# Nanobody interface with a cyclophilin TM1367-like domain

The nanobody covers a surface of the cyclophilin TM1367-like domain-containing protein from Terriglobia where strands bearing aromatic side chains meet a short helical turn and several loops. All structures and outcomes here are computed predictions, and none has been confirmed by experiment.

Target sequence: MTMYKVIIRVGDIVLDCEWNDSPTANLIHAALPIDARGNYWGGEIYFEIPVQAPQEERARAVVEPGTVAYWPAGHCLCVFWGPTPASEGDECRAASAVNIVGRVINADVLPGLTAREIRVEAGT

Starting nanobody: QVQLQESGGGLVQPGGSLRLSCAASGSVSSIFAMGWYRQPPGKQREWVATIDRYGTIEYADSVKGRFAISRDNAKNTVYLQMNDLKPEDTAVYYCNAMTSSGESWGQGTQVTVSS

In silico complex, binder last:
């Protein structure tokens, strides 16, 4: 269920996101706006955020392309679009289980990401 | 910066065991997860196992039940216990750390499973 519209800016590229109403998504939304510096990990970008949330019961390591997730071990927000170093085949695999937060609507732009400057802000 | 040093590789017969170690040094407080990867001859590097900072463990299907990852926090060292080794386990094994500033890789240690 979509609870929030969220914008993730990666350099000049704008990611239009829809976030769910999970406890983790609510905590992160309440902390917006967030500035961060991204790290690339194959088909994933991750960055620390000032939010600590526990692993949710439905957390999983394998996610769909375009997923926005929160990684408890790193206190990171993550965006996936392709195989990572931990992937088997074409799957998107996190290093360990992540809480699903939402999805990127314009996911086609994700393979073209190269910047590391990140701003996460509420959408309209 | 995090530096990683693997050890424990060698030559072993099929069915045998080896224990790999990966010692982390430098900015070790920045480590979110550590893992083992391997590169078989002529193939791409593939994931083996990960342990995160909370102790959550994941294994590749090909090694489940035969390999065990563990960590000694006091020594900043991660281990890979490899049992029931098979010729297809032959590879250079690499340690990896995911940190707040990106990932770091070790230099690798050779494991050869051959009669």
């Amino acid at each position: 269920m979509t609870m929030y519209k969220v914008i993730i800016r990666v350099g000049d590229i704008v990611l239009d996101c829809e976030w769910n109403d999970s406890p983790t998504a609510n905590l992160i939304h309440a902390a917006l706006p967030i500035d961060a510096r991204g790290n690339y990990w194959g088909g994933e970008i991750y960055f620390e955020i000032p939010v600590q949330a526990p692993q949710e019961e439905r957390a999983r390591a394998v996610v769909e392309p375009g997923t926005v997730a929160y990684w408890p071990a790193g206190h990171c927000l993550c965006v996936f679009w392709g195989p990572t170093p931990a992937s088997e085949g074409d799957e998107c695999r996190a290093a360990s289980a992540v809480n699903i937060v939402g999805r990127v609507i314009n996911a086609d732009v994700l393979p073209g990401l190269t910047a590391r400057e990140i701003r996460v802000e509420a959408g309209t | 910066q995090v530096q990683l040093q693997e050890s424990g590789g060698g030559l072993v017969q099929p069915g045998g065991s080896l224990r790999l170690s990966c010692a982390a040094s430098g900015s070790v407080s920045s480590i979110f997860a550590m893992g083992w990867y391997r590169q078989p001859p002529g193939k791409q590097r593939e994931w083996v196992a990960t342990i995160d900072r909370y102790g959550t463990i994941e294994y590749a299907d090909s090694v489940k039940g035969r390999f065990a990852i563990s960590r000694d926090n006091a020594k900043n060292t991660v281990y890979l216990q490899m049992n029931d080794l098979k010729p297809e386990d032959t590879a250079v094994y690499y340690c990896n750390a995911m940190t707040s500033s990106g990932e770091s890789w070790g230099q690798g240690t050779q494991v050869t499973v051959s009669s």

Residues are numbered sequentially along each chain, without an antibody numbering scheme. Each trial modifies the working design, meaning the best so far, and is compared with it.

## The aromatic patch and its borders

Trial 1 makes Thr50Trp in CDR2, where the threonine rests against target Ala95. The substitution is predicted to destabilize the complex severely and is dropped. The variant cannot be placed reliably on the target, possibly because an indole needs far more room than the threonine occupies.

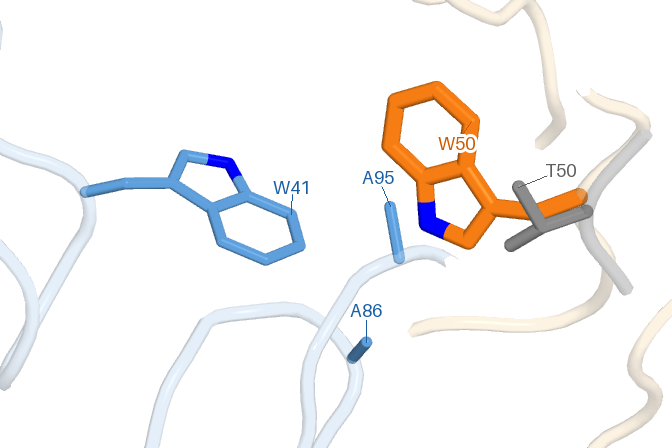
Thr50Trp near target Trp41, Ala86 and Ala95, with the old side chain in gray, the new one in orange and target residues in blue. Each close-up shows one of several predicted models, with close polar atoms joined by dashes; a bond that most other predictions lack is treated as absent in the text.

Trial 2 makes Met98Leu in CDR3, replacing a side chain that contacts target Trp41, Tyr46, Trp71 and Ala95. The variant is a better predicted binder and becomes the working design. Leucine keeps only the tryptophan contacts, so the gain may come from a compact, less flexible side chain fitting these rings well.

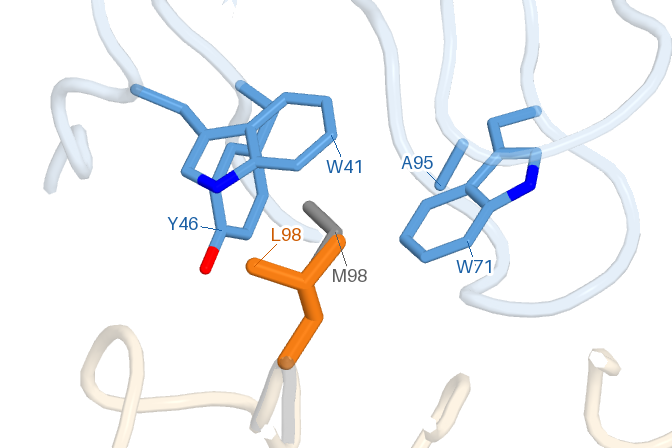
Met98Leu with target Trp41, Tyr46, Trp71 and Ala95.

Trial 3 combines Phe32Tyr + Gly102Leu. In CDR1, Phe32 lies against target Glu48, Trp71, Gly74 and Cys76, while Gly102 in CDR3 grazes target Asn39 and Tyr46. The pair is predicted to weaken binding and is not kept. Tyrosine hydrogen-bonds to Glu48 and trades Cys76 for target Ala73, and leucine finds no lasting partner. Either substitution could be responsible.

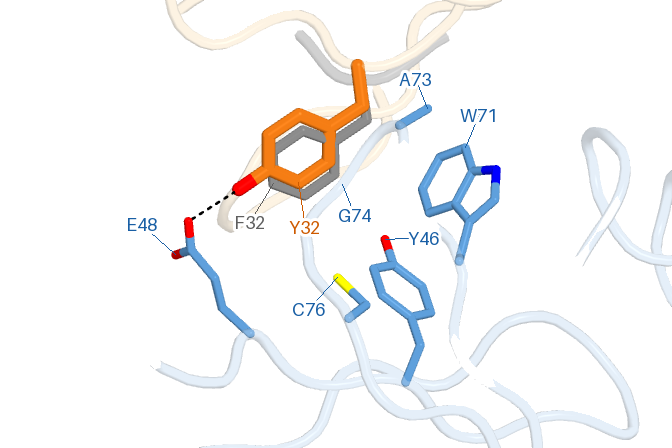
Phe32Tyr with target Glu48, Trp71, Ala73, Gly74 and Cys76.

In trial 4, Glu103Arg replaces a CDR3 residue that hydrogen-bonds to target Trp41. This is predicted to impair binding greatly, so glutamate stays. No dependable bound arrangement emerges. A carboxylate can accept a hydrogen bond from the indole NH, whereas the arginine side chain cannot, which may explain the loss.

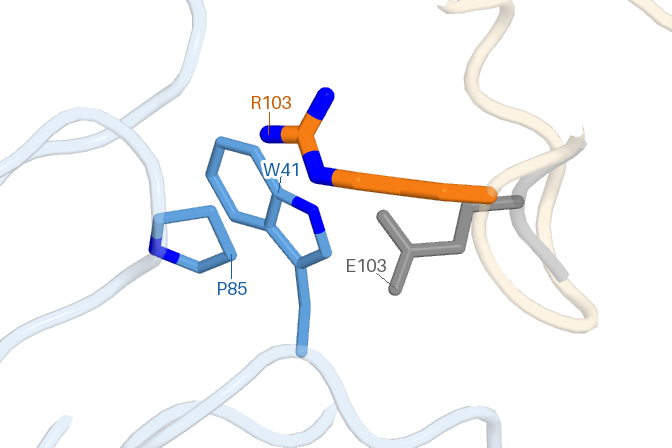
Glu103Arg laid onto the earlier design's pose, beside target Trp41 and Pro85.

Trial 5 pairs Thr99Trp + Gly102Leu in CDR3. The backbone of Thr99 hydrogen-bonds to target Tyr46, and Gly102 lightly brushes that residue and Asn39. The variant is a much poorer predicted binder and is discarded. Neither new residue holds a contact. CDR2 gains some interactions, but binder Ser100 loses its bond to Asn39 and binder Phe32 leaves target Glu48 and Cys76, suggesting that the added bulk shifts the nanobody.

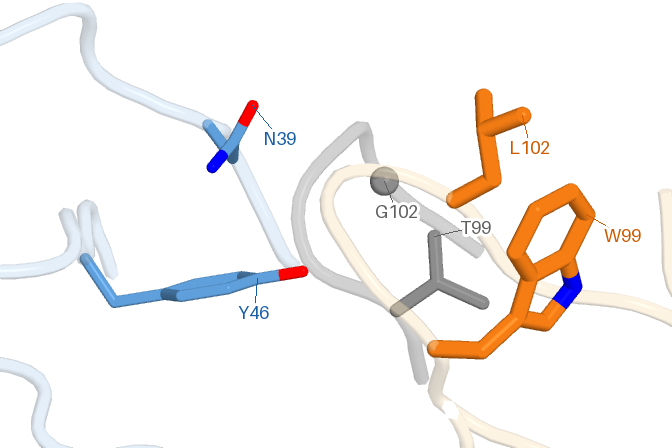
Thr99Trp + Gly102Leu with target Asn39 and Tyr46.

Trial 6 introduces Asp52Pro + Ser100Thr. Asp52 in CDR2 touches target Ala73 and hydrogen-bonds to target Ser96, while the Ser100 backbone bonds to target Asn39. Predicted binding is essentially unchanged, and the working design stands. Proline still touches Ser96, and threonine preserves the backbone bond. New hydrogen bonds to target Ala95 and Gln55 may offset those lost to Ser96, His75 and Glu88.

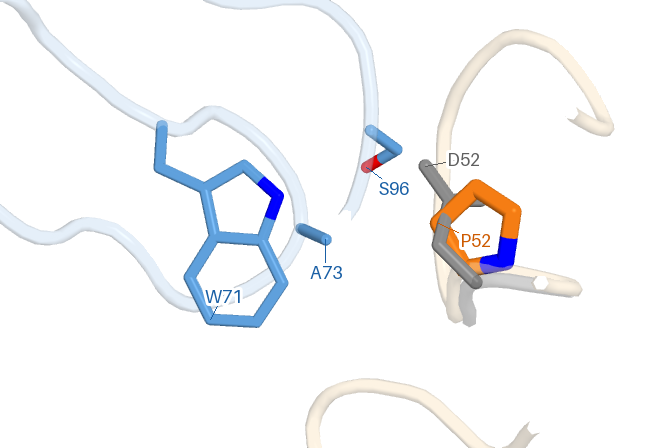
Asp52Pro with target Trp71, Ala73 and Ser96.

Trial 7 makes Leu98Phe, where leucine sits against target Trp41 and Trp71. The variant is predicted to bind more weakly, so leucine remains. Phenylalanine also reaches target Tyr46 and Ala95, as methionine does, but binder Thr99 loses its backbone bond and binder Phe32 loses target Glu48 and Cys76. The larger ring probably gains its contacts at its neighbors' expense.

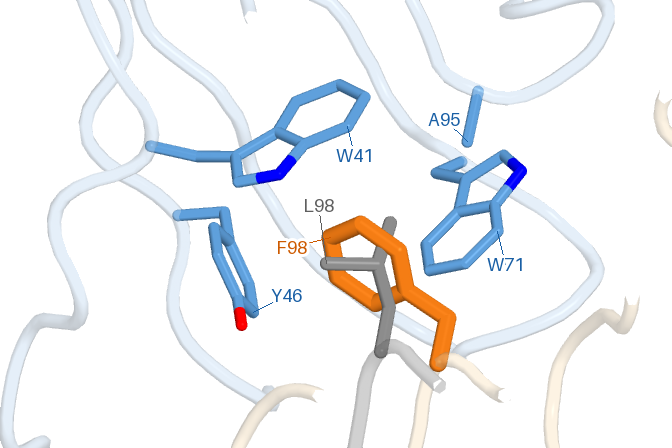
Leu98Phe among target Trp41, Tyr46, Trp71 and Ala95.

Trial 8, Glu103Asp, shortens the acidic side chain bonded to target Trp41. It is predicted to strengthen binding and is carried forward. Aspartate keeps the hydrogen bond and also lies against the ring. Binder Leu98 and the Gly102 backbone now engage target Tyr46, and binder Trp105 meets target Pro85. The shorter reach may draw CDR3 closer to the surface.

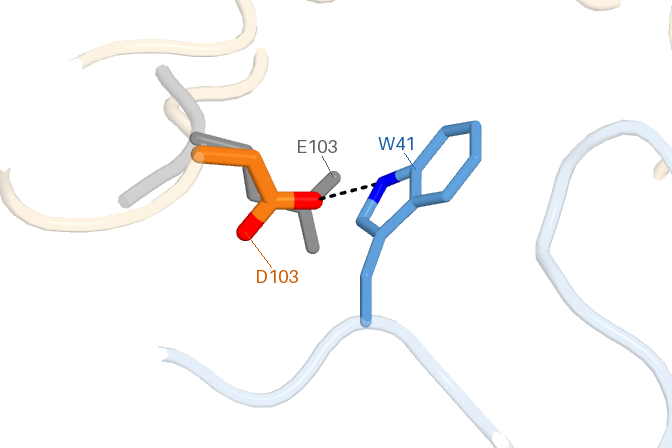
Glu103Asp beside target Trp41.

Trial 9 makes Thr99Asn at a residue that bonds to target Tyr46 through its backbone. The substitution is predicted to destabilize the complex and is set aside. The bond survives and binder Glu58 gains a salt bridge to target Arg93, but binder Trp105 leaves target Pro85. These contacts offer no clear explanation, though branched threonine may help shape the loop.

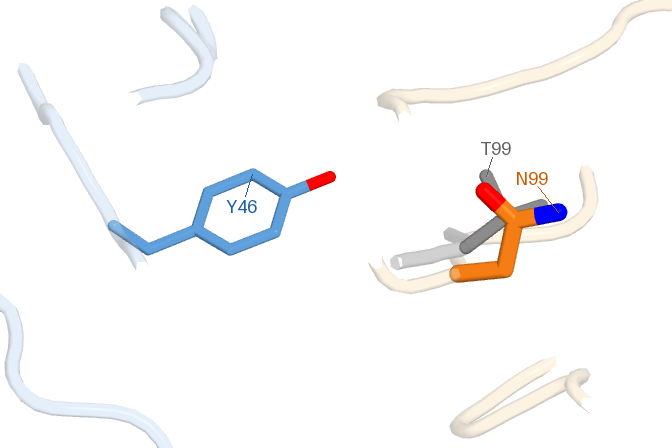
Thr99Asn beside target Tyr46.

## CDR2 and the helical turn

Trial 10 combines Tyr54Leu + Ile57Leu. Tyr54 covers target Pro72 and Ala73 and hydrogen-bonds to His75, whereas Ile57 has no persistent target contact. Together they are predicted to improve binding, and both enter the working design. Leu54 retains Pro72 and Ala73 without the hydrogen bond, Leu57 remains unengaged, and binder Glu58 now touches target Ser96. An aliphatic side chain may suit this nonpolar turn, but the two effects cannot be separated.

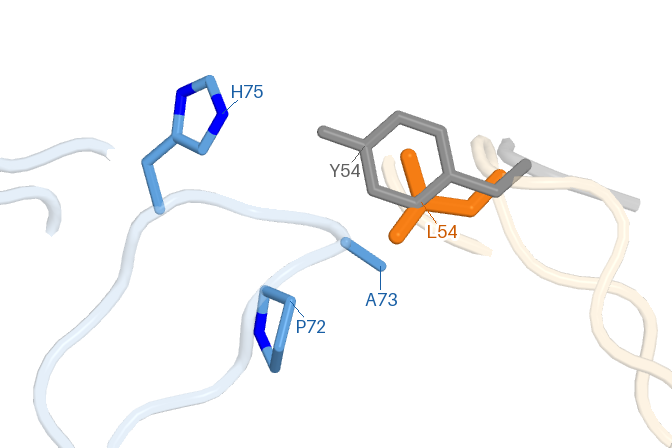
Tyr54Leu with target Pro72, Ala73 and His75.

Trial 11, Asp52Glu, lengthens the side chain that touches target Ala73 and bonds to Ser96. The variant is predicted to bind far more weakly and is dropped. Glutamate keeps the same partners, although binder Leu54 loses target Pro72. Extra length may nudge CDR2 outward, but the contacts hardly account for so large an effect.

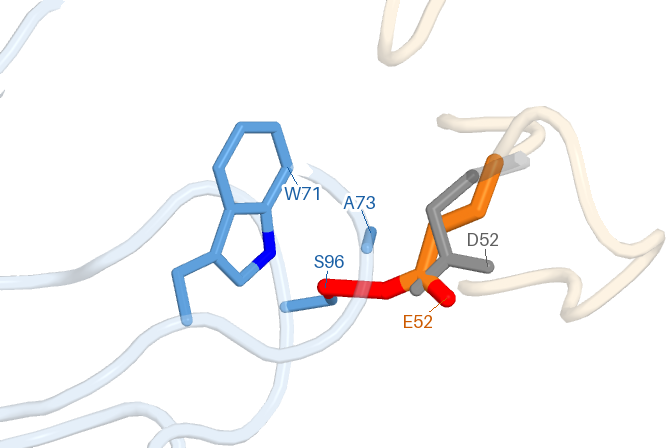
Asp52Glu with target Trp71, Ala73 and Ser96.

## The strand surface and surrounding loops

Trial 12 makes Gly102Trp, where the glycine backbone by now hydrogen-bonds to both target Asn39 and Tyr46. This is predicted to weaken binding sharply, and glycine is retained. Tryptophan keeps the Asn39 bond and spreads over target Asn39, Tyr40 and Arg116, but the Tyr46 bond disappears. The added surface apparently cannot replace a closely seated backbone.

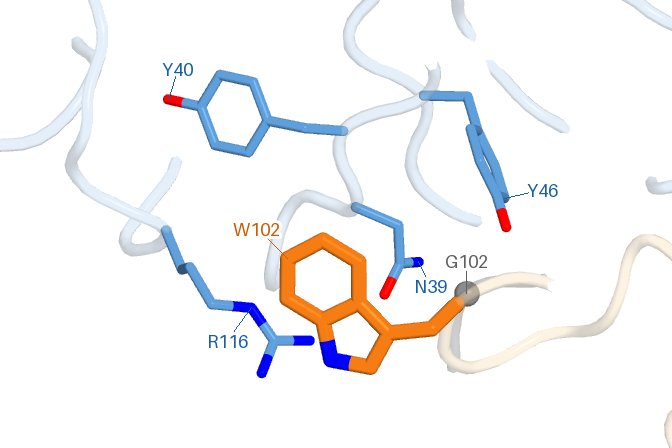
Gly102Trp with target Asn39, Tyr40, Tyr46 and Arg116.

Trial 13 introduces Leu54Val + Asp103Ile. Leu54 contacts target Pro72 and Ala73, and Asp103 bonds to target Trp41. The result is a far poorer predicted binder, so neither is kept. Valine has no stable target contact, while isoleucine touches target Trp41 and Tyr46 without a hydrogen bond. Both the shorter reach and the missing acceptor could contribute.

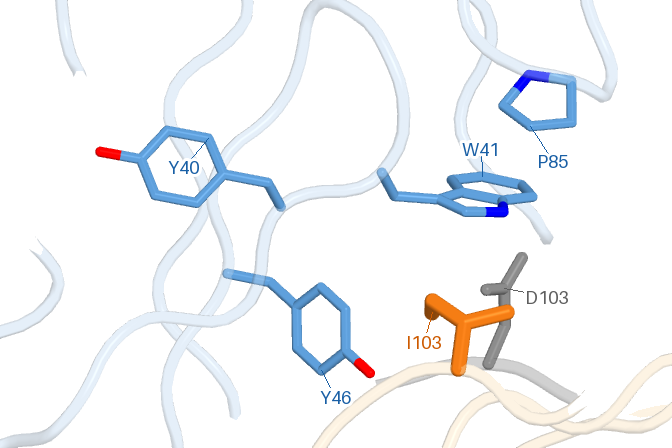
Asp103Ile with target Tyr40, Trp41, Tyr46 and Pro85.

Trial 14 pairs Thr56His + Asn96Leu. Thr56 in CDR2 only skims target Gln55, and Asn96 in CDR3 has no regular partner. Predicted binding stays about level, leaving the working design as it is. Histidine hydrogen-bonds to Gln55 and leucine meets target Trp41, contacts that perhaps only repay the cost of ordering these side chains.

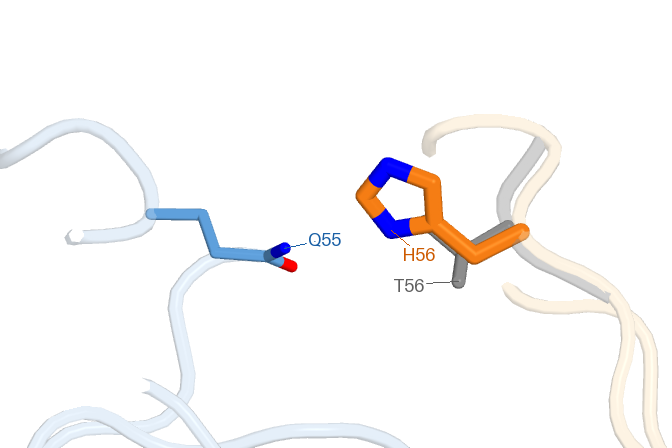
Thr56His beside target Gln55.

Trial 15 makes Phe32Gly, where the ring contacts target Glu48, Trp71, Gly74 and Cys76. The substitution is predicted to destabilize the complex greatly and is rejected. Glycine makes only glancing contact with target Trp71 and Ala73, and binder Leu54 and Glu58 lose their packing too. The ring therefore seems to help position CDR2 as well as filling its own site.

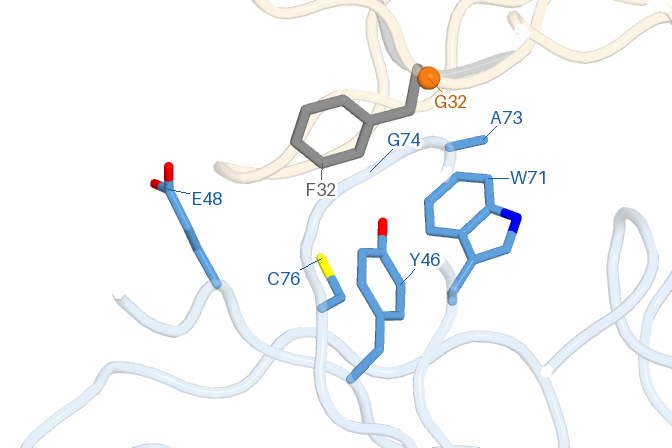
Phe32Gly with target Glu48, Trp71, Ala73, Gly74 and Cys76.

Trial 16 makes Gly102Leu alone, at the glycine whose backbone bonds to target Asn39 and Tyr46. It is predicted to impair binding severely and is not adopted. Leucine loses both bonds and scarcely reaches Asn39, which gains a bond to the backbone of binder Ser101. As with tryptophan, a bulky side chain probably prevents close approach or disfavors the loop's conformation. This substitution may also contribute to the losses in trials 3 and 5, although those start from an earlier design.

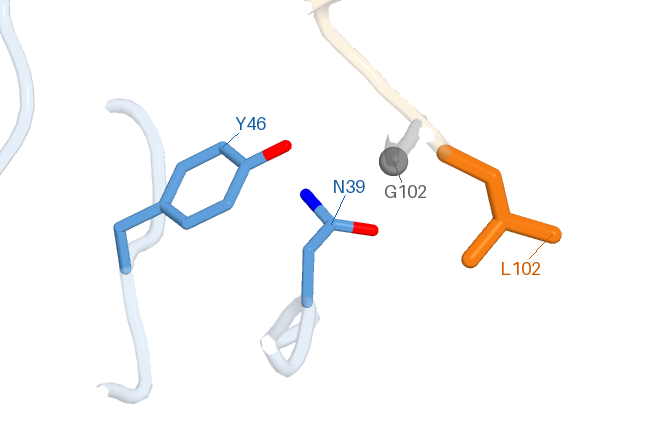
Gly102Leu with target Asn39 and Tyr46.

## The whole interface

The best design carries Tyr54Leu + Ile57Leu + Met98Leu + Glu103Asp. It is predicted to bind far more tightly than the starting nanobody, and its interface is modeled with confidence.

Final nanobody: QVQLQESGGGLVQPGGSLRLSCAASGSVSSIFAMGWYRQPPGKQREWVATIDRLGTLEYADSVKGRFAISRDNAKNTVYLQMNDLKPEDTAVYYCNALTSSGDSWGQGTQVTVSS

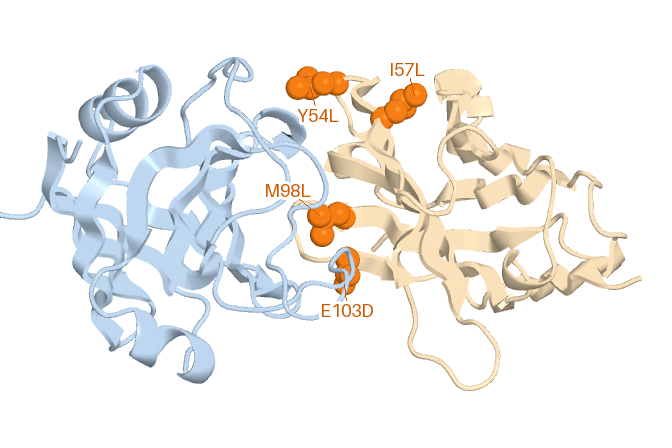
The final complex, with the target in pale blue, the binder in pale orange and side chains that differ from the start as orange spheres.

The predictions favor a binder that covers target Trp41, Tyr46 and Trp71 with well-fitted hydrophobic side chains: phenylalanine at binder position 32, and leucine over methionine or phenylalanine at 98. Binder position 103 does best with a short acidic side chain bonded to target Trp41. Threonine at 99 and glycine at 102 are preferred in the CDR3 stretch whose backbone bonds to target Asn39 and Tyr46. In CDR2, the favored arrangement has compact residues at 50 and 52 and leucine at 54 against target Pro72 and Ala73, although that leucine's gain is seen only together with Leu57.

The predictions argue against bulk at binder positions 50 and 102, a longer acid at 52, a positive charge at 103 and removal of the ring at 32. Additional contacts do not by themselves improve predicted binding, particularly when they cost the CDR3 backbone its hydrogen bonds.